Engineer: How does this starting minibinder sit on its target, a cyclophilin TM1367-like domain-containing protein from Hyphomicrobiales?

Target: MKLILNMAGRDTCAIEIWEDRYPAVAEALRKILPVTSIAQHGKIVGDLLYFCLPVVMPNEKPQTLTEICKERRAAKGTAGGSVCFYGPRQQICIYYGDDVSPEPFELSYCGEIIEGATEMELAAVKTWTSPGVPLTLRLA

Binder: SSFDRRDRRADARALKRILRQAEAMIPYLEEAVSHDPDSGWLRFQLRKIKRKYKYVQRLLRKVEREL

Predicted complex (target, then binder):
Amino acid sequence: MKLILNMAGRDTCAIEIWEDRYPAVAEALRKILPVTSIAQHGKIVGDLLYFCLPVVMPNEKPQTLTEICKERRAAKGTAGGSVCFYGPRQQICIYYGDDVSPEPFELSYCGEIIEGATEMELAAVKTWTSPGVPLTLRLA
Amino acid sequence: SSFDRRDRRADARALKRILRQAEAMIPYLEEAVSHDPDSGWLRFQLRKIKRKYKYVQRLLRKVEREL
């Protein structure tokens, strides 16, 4: 399942949602896309950009953020580029870099950035000092 | 890449502005840590802003190579 993230009126990156492994997240997304939201920066966590979606469901196949980072670093050499769904706050969490605090939070590690990583980093760092960035998420 | 290529000169200016904002904040946070050196919270915040500062420096160098 391929998504396009548009931030501040510009197509920024493509996201793959692994629907074979996370069918409930994928189904919930299909029901609400295309959607508009507002990007915020997770300053305390580190390299986190997040936004809310009108999706109310628990985490699917929950893992701790520590486990997710360990898994991704083993596979890719960095936690950067991971995309998670956080059910408790109805959020998509994009970890755009490797500085991720070892928090006990559980999330659905449901996807990754597959294209536009540099554009995503630029948008995320601008959001760090100027939060509240309009966005859209749509099927590719 | 099929994504909109942003104005790299404008990107570099924005990153330099972000670095200046961080440079202005770091000394105040260092002073706060010096007054409460046992505060794990203050040390954590200082570590995070310094890591982001270095990250933004690397991203700026990457952007400047594309000019």
């Amino acid at each position: 399942m391929k998504l396009i993230l548009n931030m501040a009126g510009r197509d920024t990156c493509a996201i793959e949602i692994w629907e074979d492994r996370y069918p409930a997240v994928a189904e919930a997304l299909r029901k609400i896309l295309p959607v508009t939201s507002i990007a915020q920066h997770g300053k305390i966590v580190g390299d986190l950009l997040y936004f809310c979606l009108p999706v109310v469901m628990p985490n699917e196949k929950p893992q701790t953020l520590t486990e997710i980072c360990k898994e991704r670093r083993a596979a890719k050499g960095t936690a950067g580029g991971s995309v998670c769904f956080y059910g408790p706050r109805q959020q998509i969490c994009i970890y755009y870099g490797d500085d991720v605090s070892p928090e006990p939070f559980e999330l659905s590690y449901c996807g990754e950035i597959i294209e536009g990583a540099t554009e995503m980093e630029l948008a995320a760092v601008k959001t760090w000092t100027s939060p509240g960035v309009p966005l859209t998420l749509r099927l590719a | 890449s099929s994504f909109d290529r942003r104005d790299r000169r404008a990107d570099a200016r924005a990153l330099k502005r972000i670095l200046r904002q961080a440079e202005a904040m770091i000394p105040y946070l260092e002073e706060a840590v010096s007054h409460d050196p046992d505060s794990g919270w203050l040390r954590f915040q200082l570590r995070k802003i310094k890591r982001k500062y270095k990250y933004v420096q690397r991203l700026l160098r990457k952007v400047e190579r594309e000019l």

Analyst: All structures and outcomes here are computed, not measured. The binder's two helices cover the target's helical residues Leu122, Val125 and Trp128. Its second helix also reaches target loops carrying Ile44, Asp47 and Asp99, while its loop residue Phe3 rests on the target's strands. Edits carry forward only when a variant outranks the running best.

Engineer: What happens with Arg51 to Tyr and Lys52 to Leu?

Analyst: The variant ranks worse. Salt bridges to target Asp99 and Asp47 disappear. Tyr51 hydrogen-bonds to that same Asp47 and Leu52 touches target Val125 and Trp128, apparently too little compensation beside acidic loops.

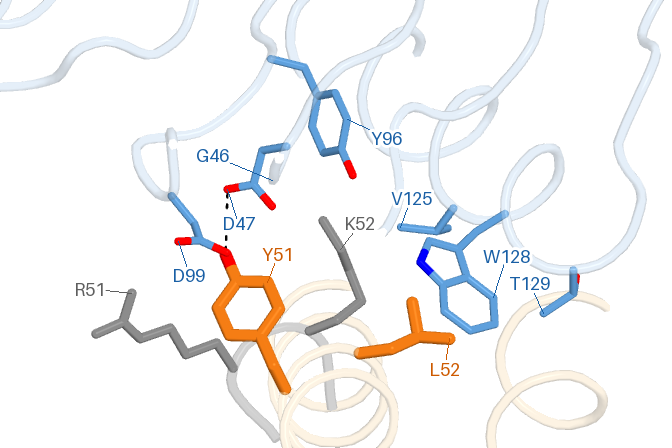
Lys52 to Leu and Arg51 to Tyr near target Asp47 and Asp99, with old side chains gray, new ones orange and target residues blue. These views use one predicted model apiece and draw its polar contacts as dashes; the text counts only contacts that most of the models share.

Engineer: Arg6 to Leu with Lys48 to Tyr?

Analyst: Predicted affinity falls sharply. Leu6 removes a like-charge pairing with target Arg10. Tyr48 reaches target Lys43 and Trp128 but gives up lysine's bonds to target Val45, Asp99 and Ser101, the likelier cost.

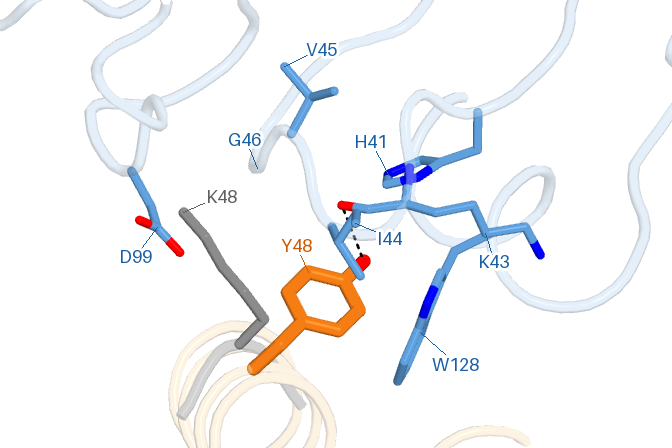
Lys48 to Tyr near target Lys43, Asp99 and Trp128.

Engineer: Met25 to Glu and Phe44 to His?

Analyst: This ranks better and becomes the running best. Phenylalanine rested against target Ile44, whereas histidine hydrogen-bonds to its backbone, plausibly securing that loop. Glu25 makes no lasting contact, but may contribute too.

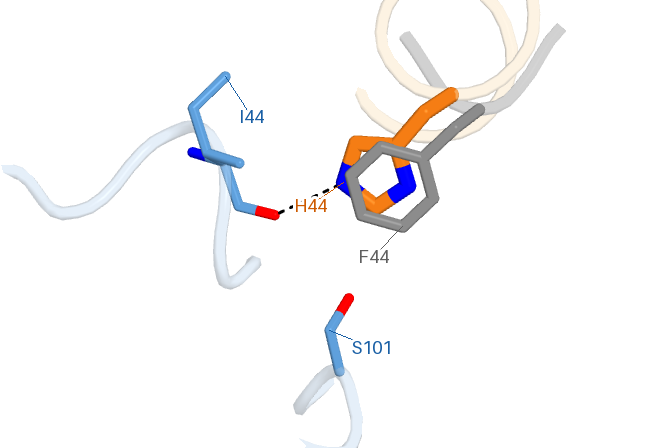
Phe44 to His near target Ile44 and Ser101.

Engineer: Ala10 to Lys with Lys52 to Met?

Analyst: It ranks far worse. Position 10 stays off the interface. Methionine still touches target Trp128 but cannot replace lysine's salt bridge to target Asp47 or its hydrogen bonds to target Gly46 and Tyr96.

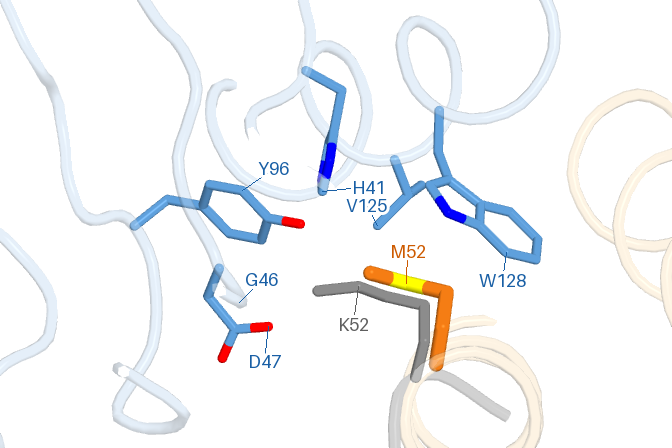
Lys52 to Met near target Asp47, Tyr96 and Trp128.

Engineer: What about Arg5 to Pro, Arg6 to Gly and Lys52 to Met?

Analyst: Predicted affinity falls. Met52 loses the same polar bonds. Pro5 gains a backbone hydrogen bond to target Arg10, and Gly6 removes a positive charge near it, which may soften the loss.

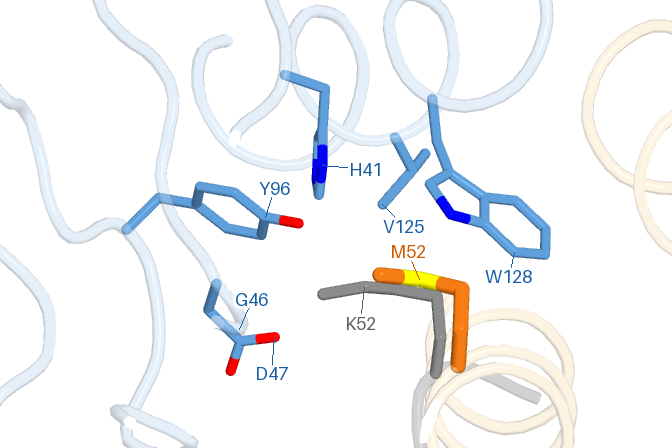
Lys52 to Met beside target Gly46, Asp47 and Tyr96.

Engineer: Ala14 to Asp and His44 to Asp?

Analyst: The pair is predicted to be harmful. Binder Asp14 gains a salt bridge to target Lys126, but binder position 44 and Trp41 both release target Ile44, which seems to matter more.

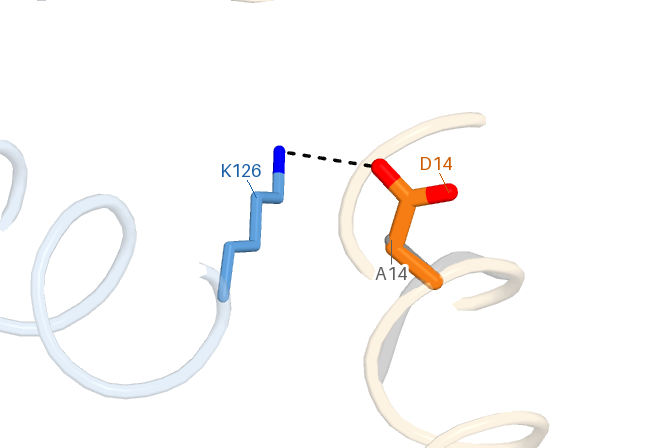
Ala14 to Asp near target Lys126.

Engineer: Leu15 to Ile with Leu59 to Arg?

Analyst: By the model, this is far less likely to bind. Both leucines touched target Leu122, and Leu59 also covered target Val125. A charge may suit that greasy patch poorly, but the variant's placement is too uncertain for its contacts to explain the result.

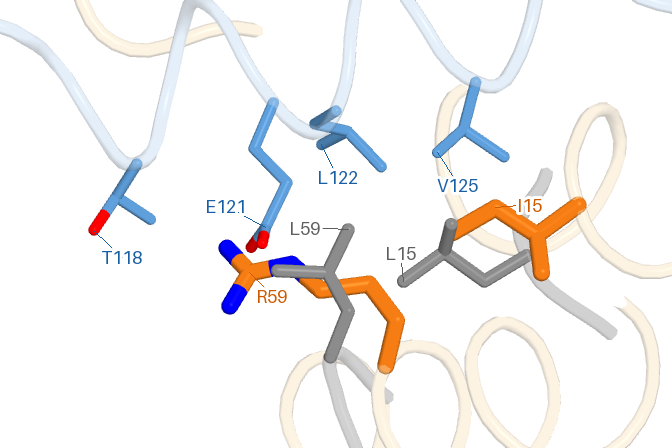
Leu59 to Arg and Leu15 to Ile near target Leu122 and Val125.

Engineer: Phe3 to Trp and Arg51 to Lys?

Analyst: The ranking hardly moves, so neither is kept. Tryptophan covers the same surface and adds target Glu119, while lysine preserves the salt bridge to target Asp99. Both appear to do their predecessors' jobs.

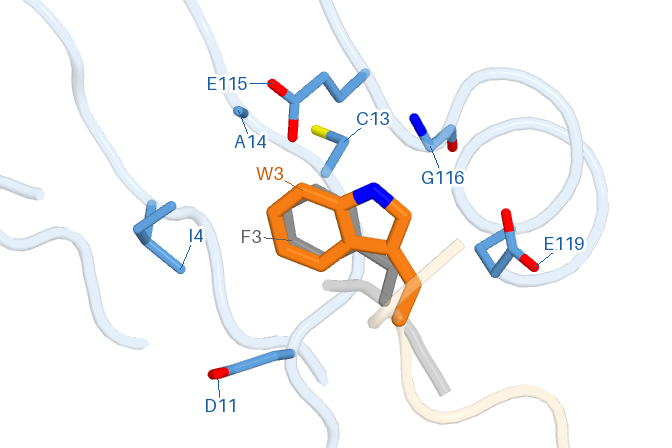
Phe3 to Trp near target Ile4, Cys13 and Glu119.

Engineer: How about Arg5 to His, Asp11 to Tyr and His44 to Phe?

Analyst: They rank far worse. Tyr11 gains contacts along the target helix but forfeits the salt bridge to target Lys126, and Phe44 loses the bond to target Ile44's backbone. Position 5 had little contact, so those polar losses are the likelier causes.

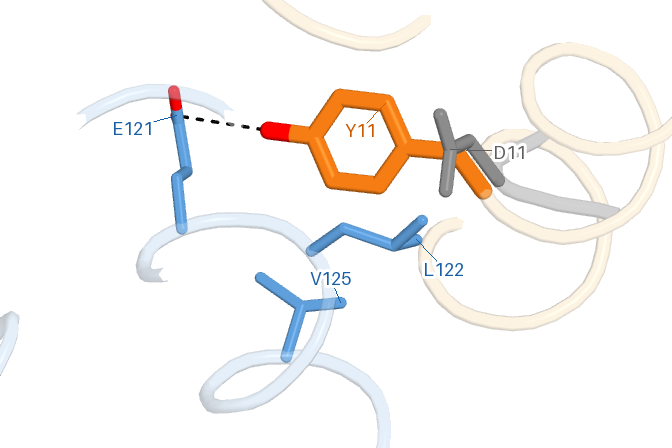
Asp11 to Tyr near target Glu121, Leu122 and Val125, with the old binder laid onto the new pose.

Engineer: Lys52 to Leu with Leu59 to Tyr?

Analyst: Predicted affinity falls steeply. No reliable binding arrangement emerges, so any reason is tentative: leucine cannot make Lys52's polar bonds, and tyrosine may crowd the spot Leu59 filled.

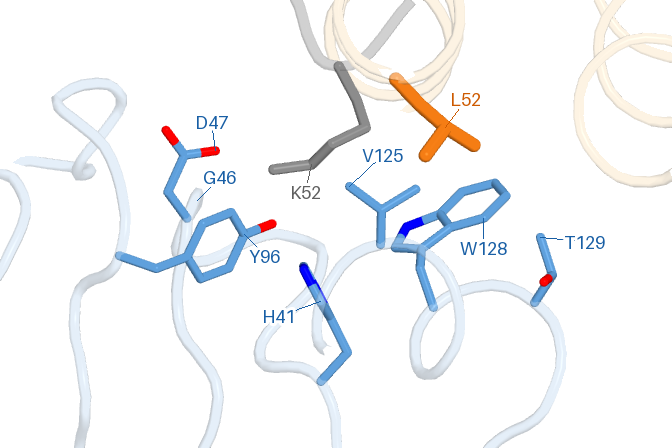
Lys52 to Leu near target Asp47 and Trp128.

Engineer: Arg6 to Asp, Lys52 to Ile and Lys62 to Ser?

Analyst: Together they are predicted to be very harmful. Ile52 offers only nonpolar contact with target Val125 and Trp128, Ser62 lets go of target Thr118 and Glu121, and Asp6 leaves target Arg10. Binder Phe3 also loses some strand contacts, so the blame may be shared.

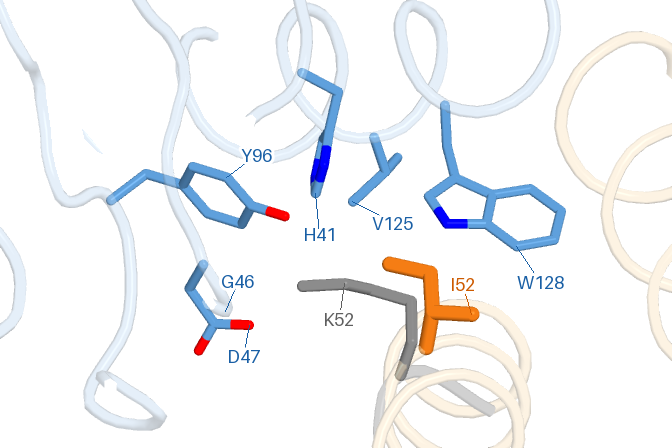
Lys52 to Ile near target Asp47, Val125 and Trp128.

Engineer: Asp11 to Ser, Lys62 to Arg and Val63 to Ala?

Analyst: This variant ranks far worse. Arg62 retains lysine's polar bonds, and Val63 only grazed the target. That points to Ser11, which loses both contact with target Leu122 and the salt bridge to target Lys126, though the edit is not isolated.

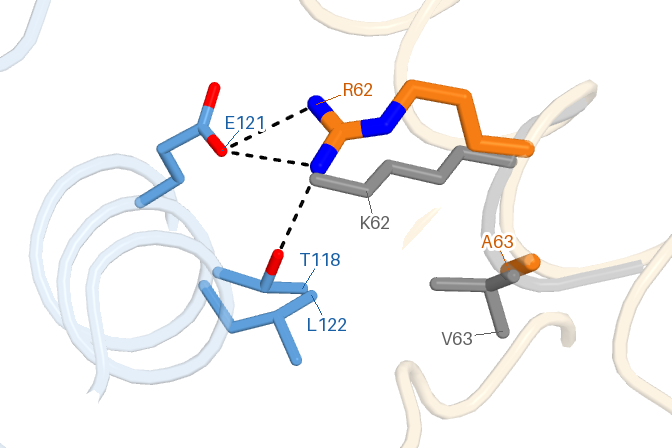
Lys62 to Arg and Val63 to Ala near target Thr118, Glu121 and Leu122.

Engineer: And Arg51 to Lys, Tyr55 to Phe and Lys62 to Gln?

Analyst: They are predicted to be harmless, without displacing the running best. Lys51 still pairs with target Asp99, Phe55 keeps the ring's packing, and Gln62 hydrogen-bonds to target Thr118. The lost hydrogen bond and salt bridge to target Glu121 therefore look dispensable.

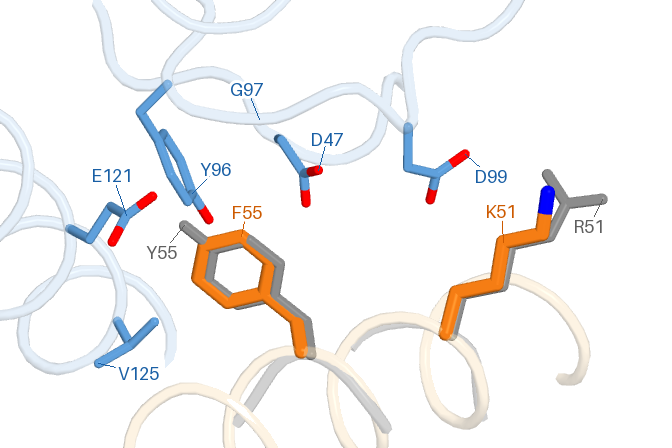
Tyr55 to Phe and Arg51 to Lys near target Tyr96, Asp99 and Glu121.

Engineer: Asp4 to Pro, Arg5 to Pro and Arg51 to Asn?

Analyst: Predicted affinity rises, making this the running best. Asn51 replaces the salt bridge to target Asp99 with a hydrogen bond, and binder Lys48 gains packing against target Val45. The prolines make no lasting contact but may stiffen the binder's loop. No single edit can take the credit.

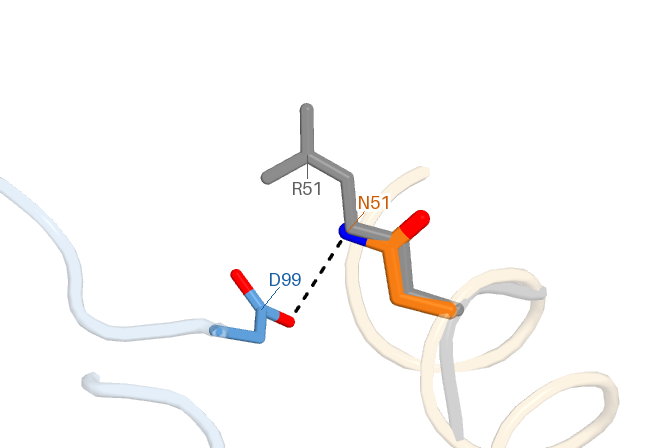
Arg51 to Asn near target Asp99.

Engineer: Arg8 to Lys, His44 to Leu and Leu59 to Glu?

Analyst: Binding becomes much less likely, by the model. Glu59 trades hydrophobic packing for probable repulsion from target Glu121. Lys8 loses the salt bridge to target Glu119, and Leu44 touches target Ile44 without histidine's hydrogen bond.

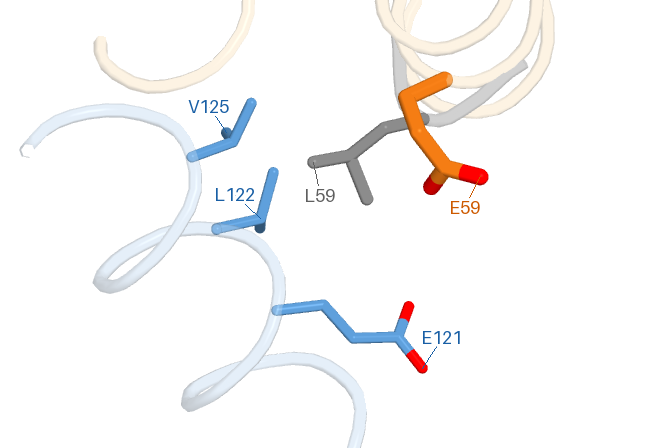
Leu59 to Glu near target Glu121, Leu122 and Val125.

Engineer: Asp11 to Arg, Ile18 to Met and Lys62 to Met?

Analyst: That ranks far worse. Arg11 cannot pair with target Lys126, Met18 loses isoleucine's contact with target Trp128 and Thr129, and Met62 touches target Thr118 without lysine's polar bonds. Each could contribute.

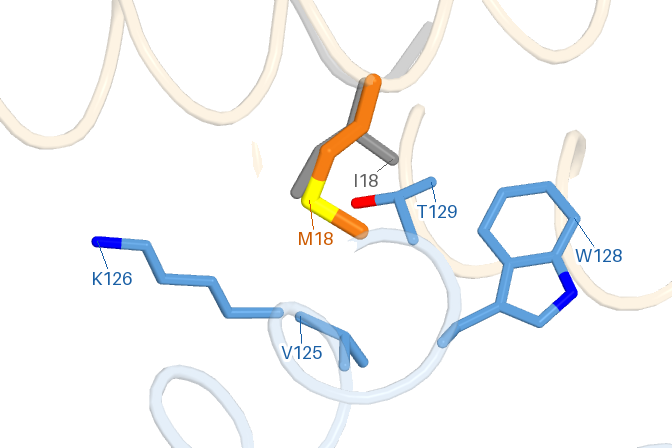
Ile18 to Met near target Val125, Lys126, Trp128 and Thr129.

Engineer: Gln21 to Ala with Ile49 to Thr?

Analyst: Predicted affinity is about unchanged, and the running best stands. Position 21 only brushes target Thr129 either way, and threonine, branched like isoleucine, keeps the contact with target Trp128.

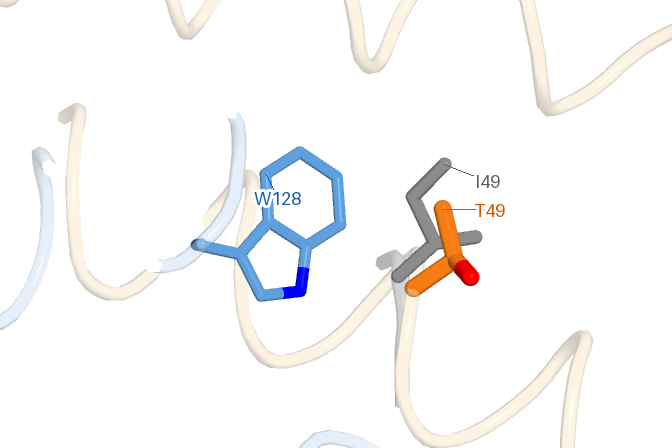
Ile49 to Thr near target Trp128.

Engineer: Which design is best overall?

Analyst: The one carrying Asp4 to Pro, Arg5 to Pro, Met25 to Glu, Phe44 to His and Arg51 to Asn. It ranks better than the start, with a confidently predicted interface.

Its sequence: SSFPPRDRRADARALKRILRQAEAEIPYLEEAVSHDPDSGWLRHQLRKIKNKYKYVQRLLRKVEREL

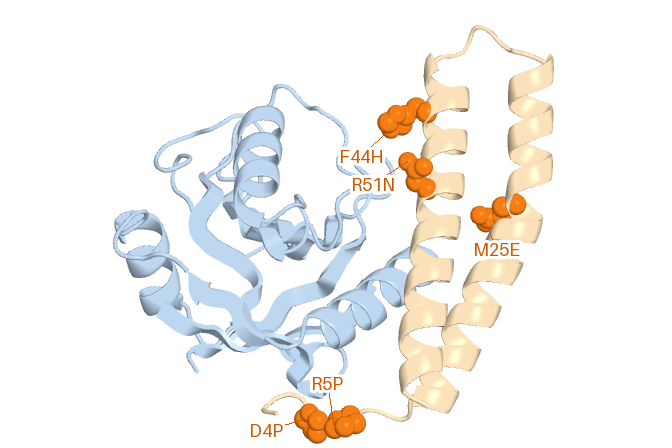
The final complex, with the target pale blue, the binder pale orange and side chains that differ from the start as orange spheres.

Engineer: What does this target want from a binder?

Analyst: The predictions favor hydrophobic side chains at binder positions 15, 18 and 59 against the target helix, with aromatic rings at 3 and 55. Around these they favor specific polar partners: binder Asp11 for target Lys126, Lys48 for target Asp99, His44 for target Ile44's backbone, and Lys52 for target Gly46, Asp47 and Tyr96. Prolines at binder positions 4 and 5 do well together with Asn51, and positions 21, 49 and 62 tolerate some change.

Because edits come in groups, these individual roles are inferences. The clearest things to avoid are a hydrophobic replacement for Lys52, losing the binder's Asp11, and a charged or bulkier residue at 59. Every variant with one of those changes ranks worse, even when it gains other contacts.